# A three-helix minibinder against methionyl-tRNA formyltransferase

A tyrosine stood on a loop of the target, a methionyl-tRNA formyltransferase from leotiomyceta, near a run of leucine-bearing strands. An 86-residue minibinder lay across this surface, making contact mainly through its second and third helices.

Target: MILIRRSRCFALGRSYLFSKQRYSRHSSTKYCEPLRILFCGSDEISIASLQALHAEHSKSPETIASIDVVCRPGKRVGRGLKRIREVPIKAVAENLSLPVHEIDTFTGWTPPQPQQGPCNLIVAVSFGLRVPPRILGAARYGGLNIHPSLLPDFRGPAPIHHTLLAAEKTTGITLQTLHESKFDYGLILDQTKFDIPEPESCDVQGLVKSQQTKARRCLSMGFVTVCLFPH

Starting binder: SSEELARAALDFARDFLGTVPRISEEQRRGLIRREAALVPLADARGRFTAERFLARMARVFRLNPGVFSPEDGRRFERAFRERFLR

Predicted complex (target, then binder):
């Protein structure tokens, strides 16, 4: 167990000793590996995040070496269940020539192994399945969740719809660590606040439609600038 | 070099977080693992400096008041500045 004593341990050479031990054990140069991302997504909000990561991958492959996309399988719909309605992110990932892995559960599923090594960072956006400890613990850099609200506000599903129903004038995007057991309970790593365009003048349906487009744009711009590329 | 600075800053943060009374081991690992993932992205944009790392850690401390007290933030800033920003 890591030292939990306050400044006294830090001053008494116990923390100095731990610093030396940690420094020795961290002489490995692997702190800054190229990222091999397992991206778990679904809808328009996750598409914006995926596109931002892919743009960085294309620009700087030495920073982001690979992206594997995980989404839910398509559902049979329509008369006679003859059509398959795919989740929106699937076609986008395919158009970006990214590998797509369709799962209904992580149980029994083994993450893909990219050419440069196993996925070392998990990014989840609007996915809905908890990433289990075995997958989260195997990723060297753990996991990140991108949530389109100013957490702790609107924790849980449908944060944009709740924001609009509450008639909020502002909203945001929260970057947090993935928690092994609870959705949206990670440490908050960063937040970006921004104004909702014309919050008082739209009816519910018009606002939902307009805000989905603008929130997607705002989250995409905010995500690229703030959450993955801090200033 | 920028890589040496990032490694030293991350090692310092890891050791410091071991002195925070309310942080769980899961939270400490999650934060350090995530910071290690984000340093390459910031560095690729020419934006990693010790001052920016300090500002970023200070922001994390403010965003999580259930884990970090104001005193934790002041202790970190003082010790980090002494080592990296003199």

All structures and binding effects here were model predictions, and experiments might show otherwise. Each design was made from, and compared with, the best one so far, called the template. Changed residues always belonged to the binder, and the residues they contacted belonged to the target.

## Helix 2 and the edges of the site

The first design, R45K, replaced an arginine on helix 2 that formed a salt bridge with the target's E56, close to the like-charged K59. Its interface was predicted to bind no differently, so the template stayed. Lysine kept the bridge in a shifted pose, suggesting that either positive side chain could serve.

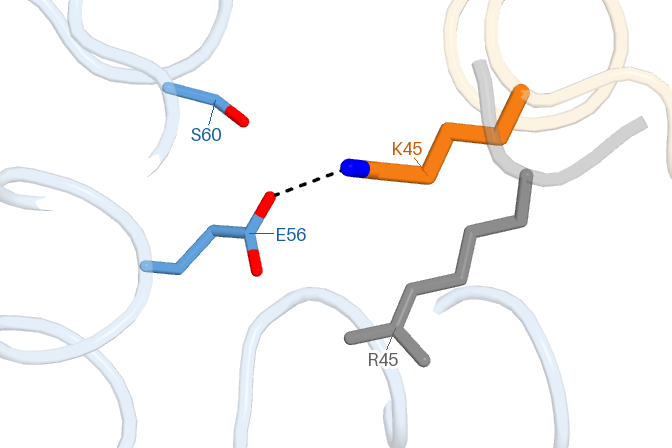
R45K near target E56 and S60, with the old side chain gray, the new one orange and target residues blue. Dashes in these pictures mark polar contacts in a single prediction; the text follows the consensus of the predictions, so the two can differ.

L31D+R34H+A37G+R45Q altered helix 2 where it met the target's L187 (through L31), L144 and L189 (R34), Y141 (A37) and E56 (R45). This binder was expected to bind far less tightly. It took a different pose, with none of the new residues in steady contact. Lost hydrophobic packing, a lost salt bridge and a helix-loosening glycine were all plausible causes.

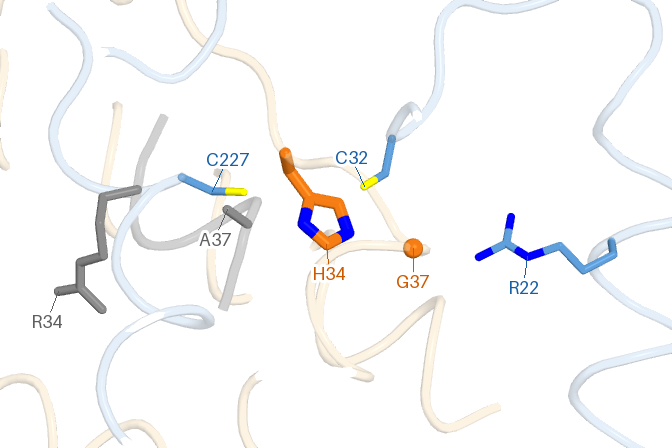
R34H and A37G with target R22, C32 and C227, the old binder overlaid on the new pose.

In E3R+D11E+A44P+V60I, the old E3 grazed the target's T29, D11 hydrogen-bonded to Y31, A44 had no stable partner, and V60 brushed I188 and L189. Swapped into the template, these changes left predicted binding about the same and were not kept. Binder I60 packed against L189 and R3 grazed Y31, while E11 and P44 held no contact. Small gains and losses may have cancelled.

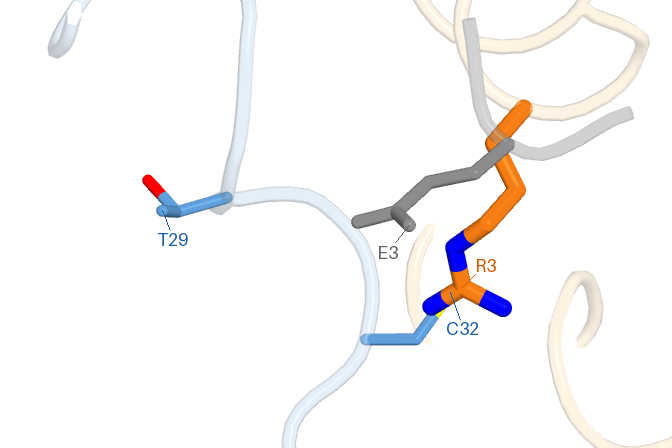
E3R beside target T29 and C32.

## Helix 3 and its neighbours

D11N+A36N+A44K+N64H changed the hydrogen-bond partner of the target's Y31, an alanine skimming Y31 and Y141, the unengaged A44, and an asparagine just past helix 3. That asparagine lay against the target's L187 and I188 and hydrogen-bonded to the I188 backbone. The computed verdict was strongly detrimental, and the complex could not be placed reliably. Losing the backbone bond was one possible cause among several.

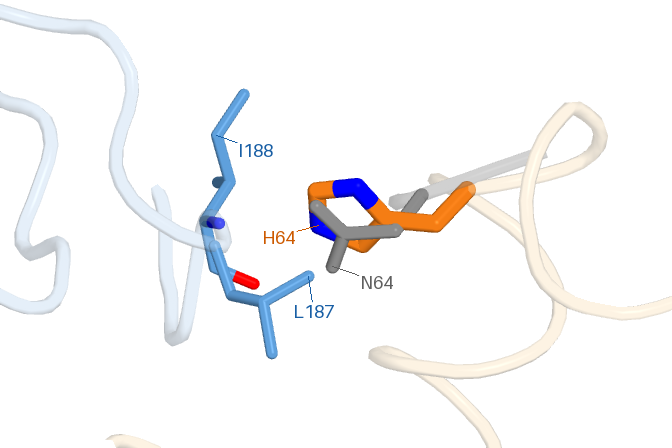
N64H with target L187 and I188, overlaid on the template's pose.

Next came G30K+A37L+R56L+R59E. Binder G30 lightly touched the target's T177, A37 rested on Y141, R56 brushed L189 and D190, and R59 made a salt bridge with D190 and a hydrogen bond to the Q191 backbone. The predicted effect on affinity was severely detrimental, and no convincing pose emerged. Glutamate might have repelled D190, or leucine might have crowded Y141.

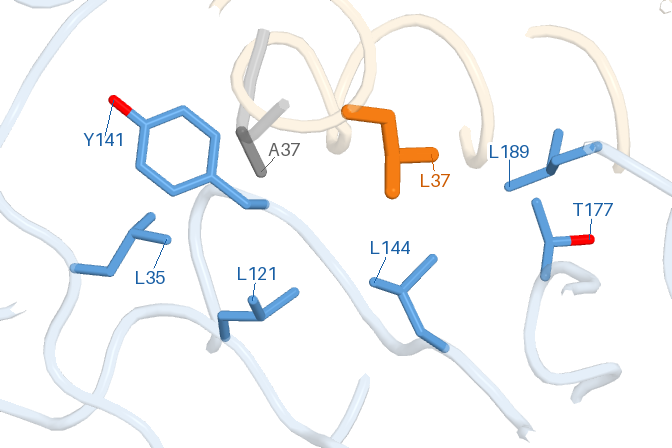
A37L among target L35, L121, Y141, L144, T177 and L189, overlaid on the template's pose.

L38F+L41I+L63I+N64G replaced a leucine with no regular partner, another on the target's L35 and T63, a third on I188, D190 and Q191, and the backbone-bonding N64. The modelled association deteriorated sharply, leaving the binder's position uncertain. Isoleucine branches closer to the backbone than leucine and may have fitted poorly, although this design also removed N64.

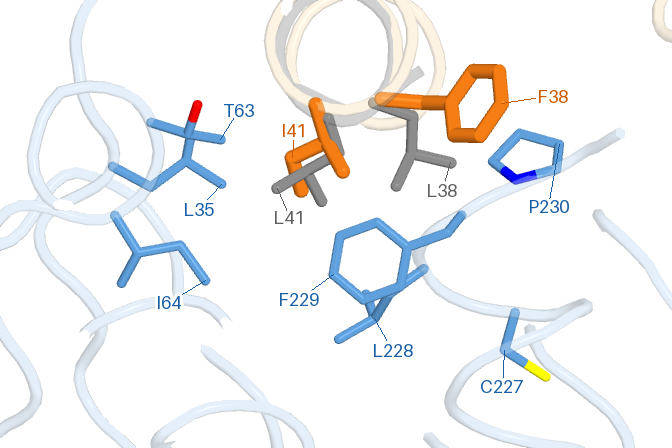
L41I and L38F near target L35, T63, I64 and C227 to P230, overlaid on the template's pose.

R59Y changed only the arginine that paired with the target's D190 and the Q191 backbone. For this variant, the interface was predicted to bind about as well, and the template stayed. Tyrosine hydrogen-bonded to both partners and packed against D190 and P230, apparently making up for the lost charge.

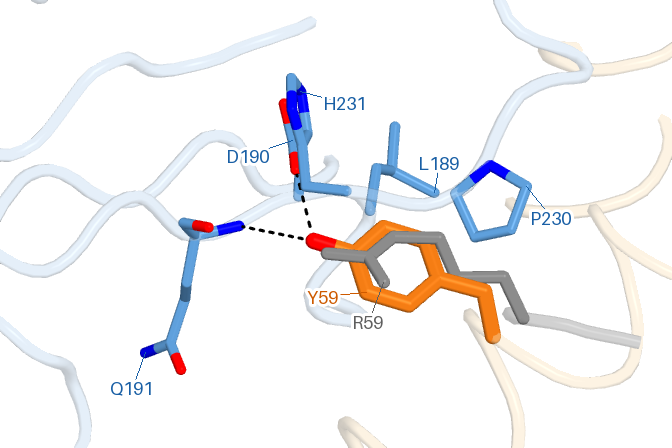
R59Y with target L189, D190, Q191, P230 and H231.

D11L removed the helix 1 aspartate that hydrogen-bonded to the target's Y31. The binder was expected to bind just as tightly, and the change was not carried forward. Leucine found no lasting contact, so the bond had probably contributed little, as is common where water competes for polar groups.

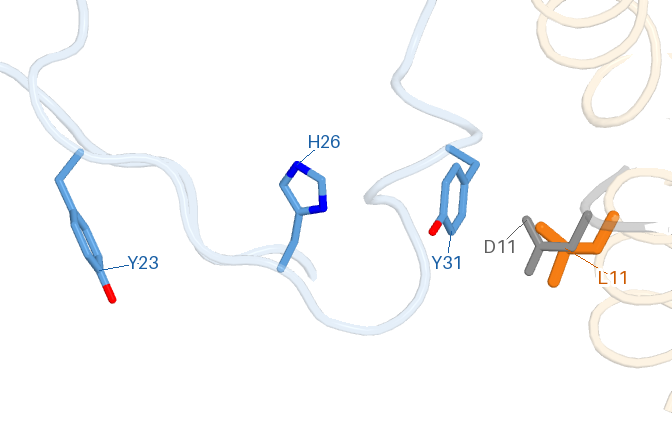
D11L near target Y23, H26 and Y31.

## The middle of helix 2

R34A shortened an arginine that lay against the target's L144 and L189. Placed in the template, the change improved predicted binding, and this design became the new template. The pose shifted, with alanine only lightly touching Y141, L144, T177 and L189, and binder R45 no longer sat near the target's K59. The likely benefit was removing a bulky, charged group from a largely hydrophobic patch, letting the helix settle differently.

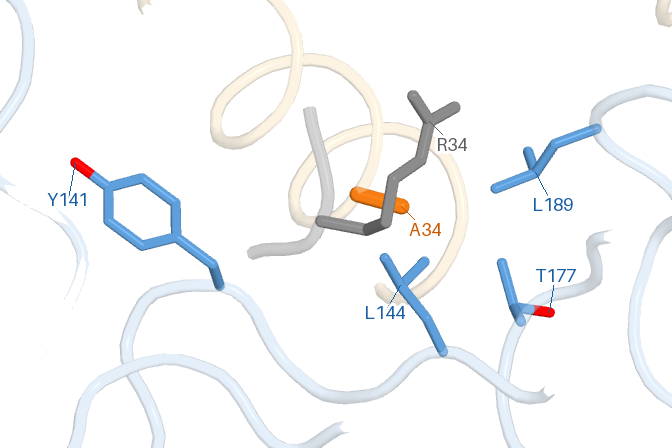
R34A facing target Y141, L144, T177 and L189.

In L10F+I23E+A37M+R45E, the old L10 packed against the target's Y31, I23 grazed L187, A37 sat on Y141, and R45 paired with E56. The prediction was heavily unfavorable, with no dependable pose. The design had again enlarged position 37 and had also reversed the charge facing E56, either of which could have disrupted the interface.

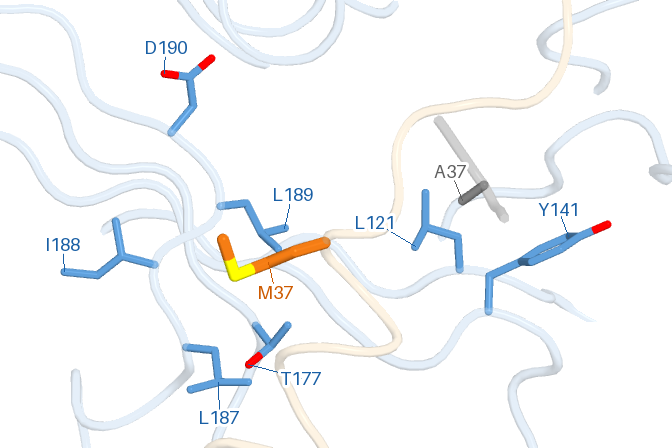
A37M among target L121, Y141, T177 and L187 to D190, overlaid on the template's pose.

A6V+E26Y+R33E+A34V changed A6, which touched the target's Y31, and E26, which lay on H179 and E180 and bonded to the E180 backbone despite their like charges. It also replaced R33, which hydrogen-bonded to the backbone of L136, G137 and A139 and packed on R140 and Y141, and the newly installed A34. No real effect on affinity was expected, and the template stayed. Binder V6 and Y26 kept the old packing partners, E33 met L12 and Y141, and V34 fitted against L144 and T177. Added packing and relief of charge repulsion may have offset the lost backbone bonds.

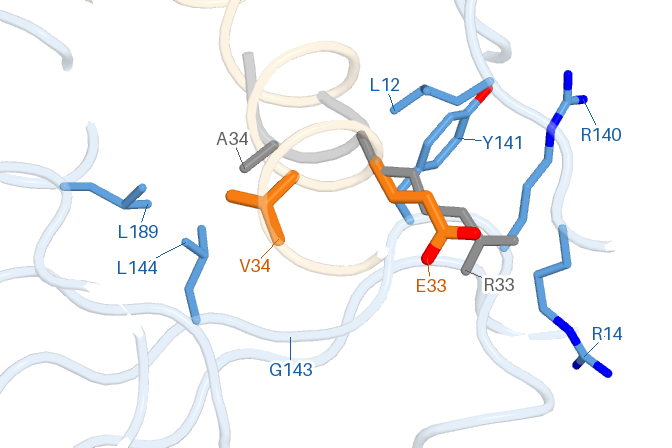
R33E and A34V with target L12, R14, R140, Y141, G143, L144 and L189.

R33H changed that same arginine alone, at the target's L136 to Y141 stretch. The modelled association seemed to hold, and the change was set aside. Histidine bonded to the R140 backbone and stayed against Y141, while binder L41 picked up the target's L35 and I64. Arginine's particular hydrogen bonds thus appeared replaceable.

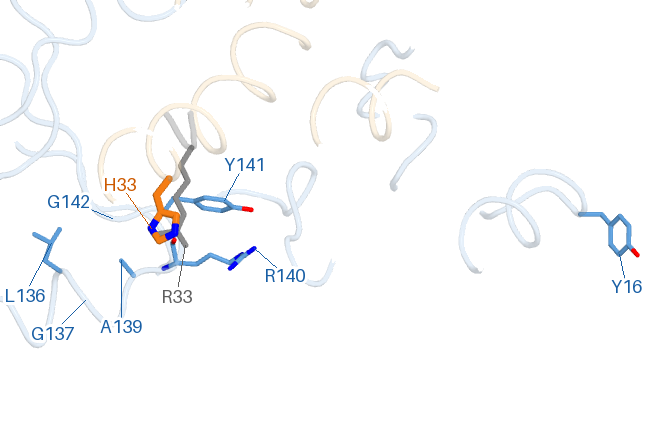
R33H beside target Y16, L136, G137 and A139 to G142.

E26Y+L31P+L38I+A42S altered the glutamate at the target's H179 and E180, the leucine on L187, a leucine grazing C227, and an alanine without a steady partner. This interface was predicted to bind worse. The binder adopted another pose, with P31 on the target's L136, I38 on F223, S42 brushing F229, and Y26 skimming Y185 to L187. Since E26Y had been tolerated in other company, the helix-distorting proline was a likelier suspect.

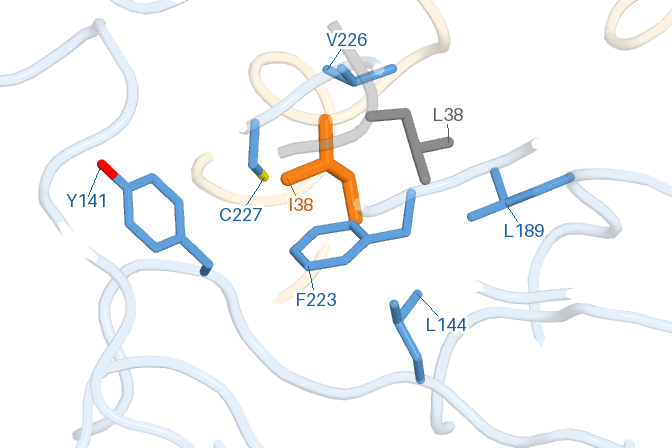
L38I with target Y141, L144, L189, F223, V226 and C227, the old binder overlaid on the new pose.

## The loops beside helix 2 and the strand under helix 3

In S1D+Q27H+G30N+P40I, the old S1 was free of the target, Q27 rested on L187, G30 grazed T177, and P40 touched C32. With these changes the binder was expected to bind more tightly, and it became the template. D1 remained free, H27 covered the target's G186 and L187, N30 packed on T177 and bonded to the L178 backbone, and I40 reached C32, L35 and Y141. Binder L38 also gained the target's L175. Fuller packing probably helped, and replacing glycine and proline may have steadied the helix, but no single change could be credited.

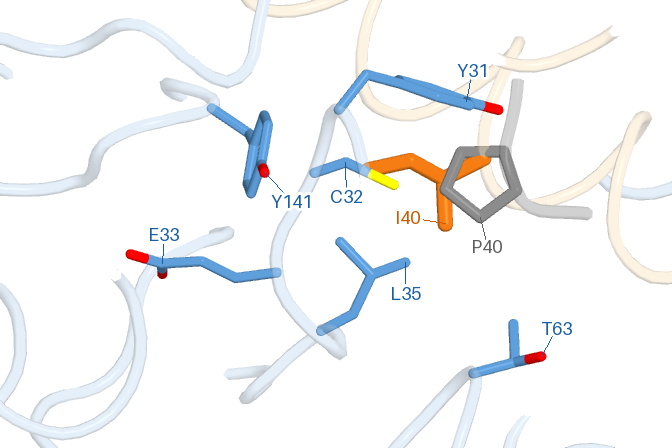
P40I with target Y31, C32, E33, L35, T63 and Y141.

R33N shortened an arginine that now bonded to the target's A139 backbone and lay along R140 to G142. Swapped in, it did not appreciably alter predicted binding and was not kept. Asparagine retained only the packing on Y141, the contact shared by every residue tried here.

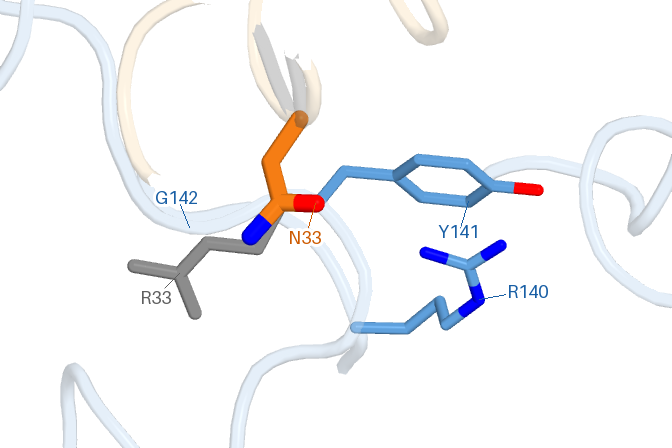
R33N with target R140, Y141 and G142, the old binder overlaid on the new pose.

R59H returned to the arginine that paired with the target's D190 and bonded to the Q191 backbone. The change was computed to be inconsequential, so the template stayed. Histidine packed against D190 and hydrogen-bonded to it, again suggesting that a hydrogen-bond donor could stand in for the salt bridge.

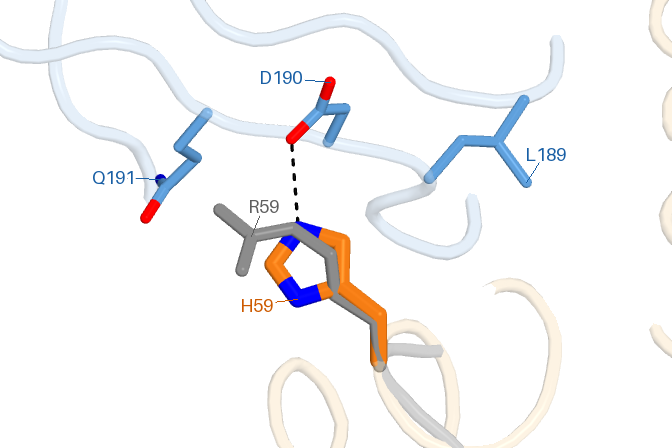
R59H with target L189, D190 and Q191, the old binder overlaid on the new pose.

N30V+I40D+A44R+R56I changed N30, at the target's T177 and L178; I40, on C32, L35 and Y141; A44, now against T63; and R56, now bonded to the L189 backbone. The expected effect on affinity was strongly detrimental. Binder V30 lost the L178 bond, D40 kept only C32, and I56 lost contact, while packing on the target's L121, L175 and G186 disappeared. A new bond from R44 to the E62 backbone evidently did not compensate. Placing a charge at the hydrophobic L35 and Y141 patch, together with the lost backbone bonds, offered a plausible explanation.

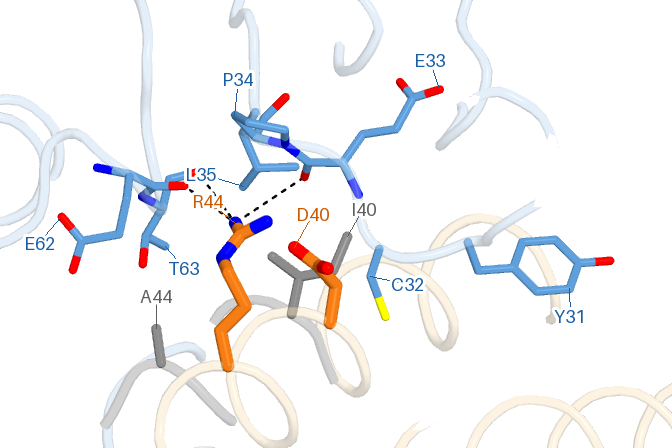
I40D and A44R near target Y31 to L35, E62 and T63.

## What the site asks of a binder

The best design overall carried S1D+Q27H+G30N+R34A+P40I. Its modelled interface was confident, and it was predicted to bind far better than the starting binder.

Final binder: DSEELARAALDFARDFLGTVPRISEEHRRNLIRAEAALVILADARGRFTAERFLARMARVFRLNPGVFSPEDGRRFERAFRERFLR

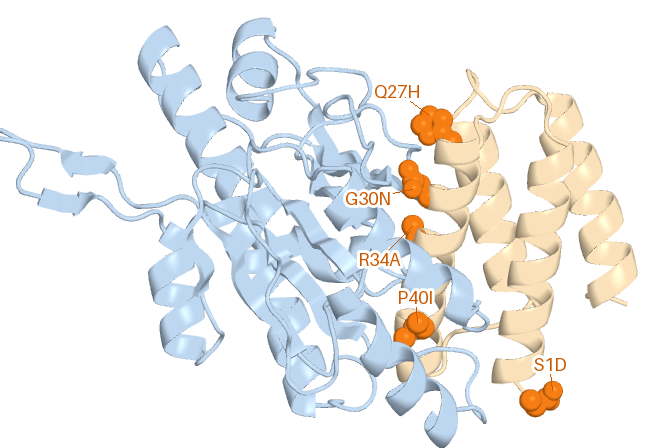
The final complex, with the target pale blue, the binder pale orange, and side chains that differ from the start as orange spheres.

The predictions favored a largely hydrophobic face on helix 2. The clearest lesson was a small, uncharged residue at binder position 34, opposite the target's L144 and L189. Around it, A37 sat on the target's L121 and Y141, I40 and L41 covered L35, and H27 and L31 covered L187, while L63 on helix 3 lay against I188. Polar residues suited the target's exposed backbone, with binder N30 bonding to L178, R56 to L189 and N64 to I188.

Binder position 45 accepted either arginine or lysine opposite the target's E56, and position 59 accepted arginine, tyrosine or histidine opposite D190. Positions 11 and 33 were permissive.

The predictions disfavored designs with acidic residues at binder positions 31, 40, 45 or 59, proline at 31, glycine or a large residue at 37, or a replacement for N64. Each of these was tried only alongside other changes, so they remained suspects to avoid, with their individual effects unknown.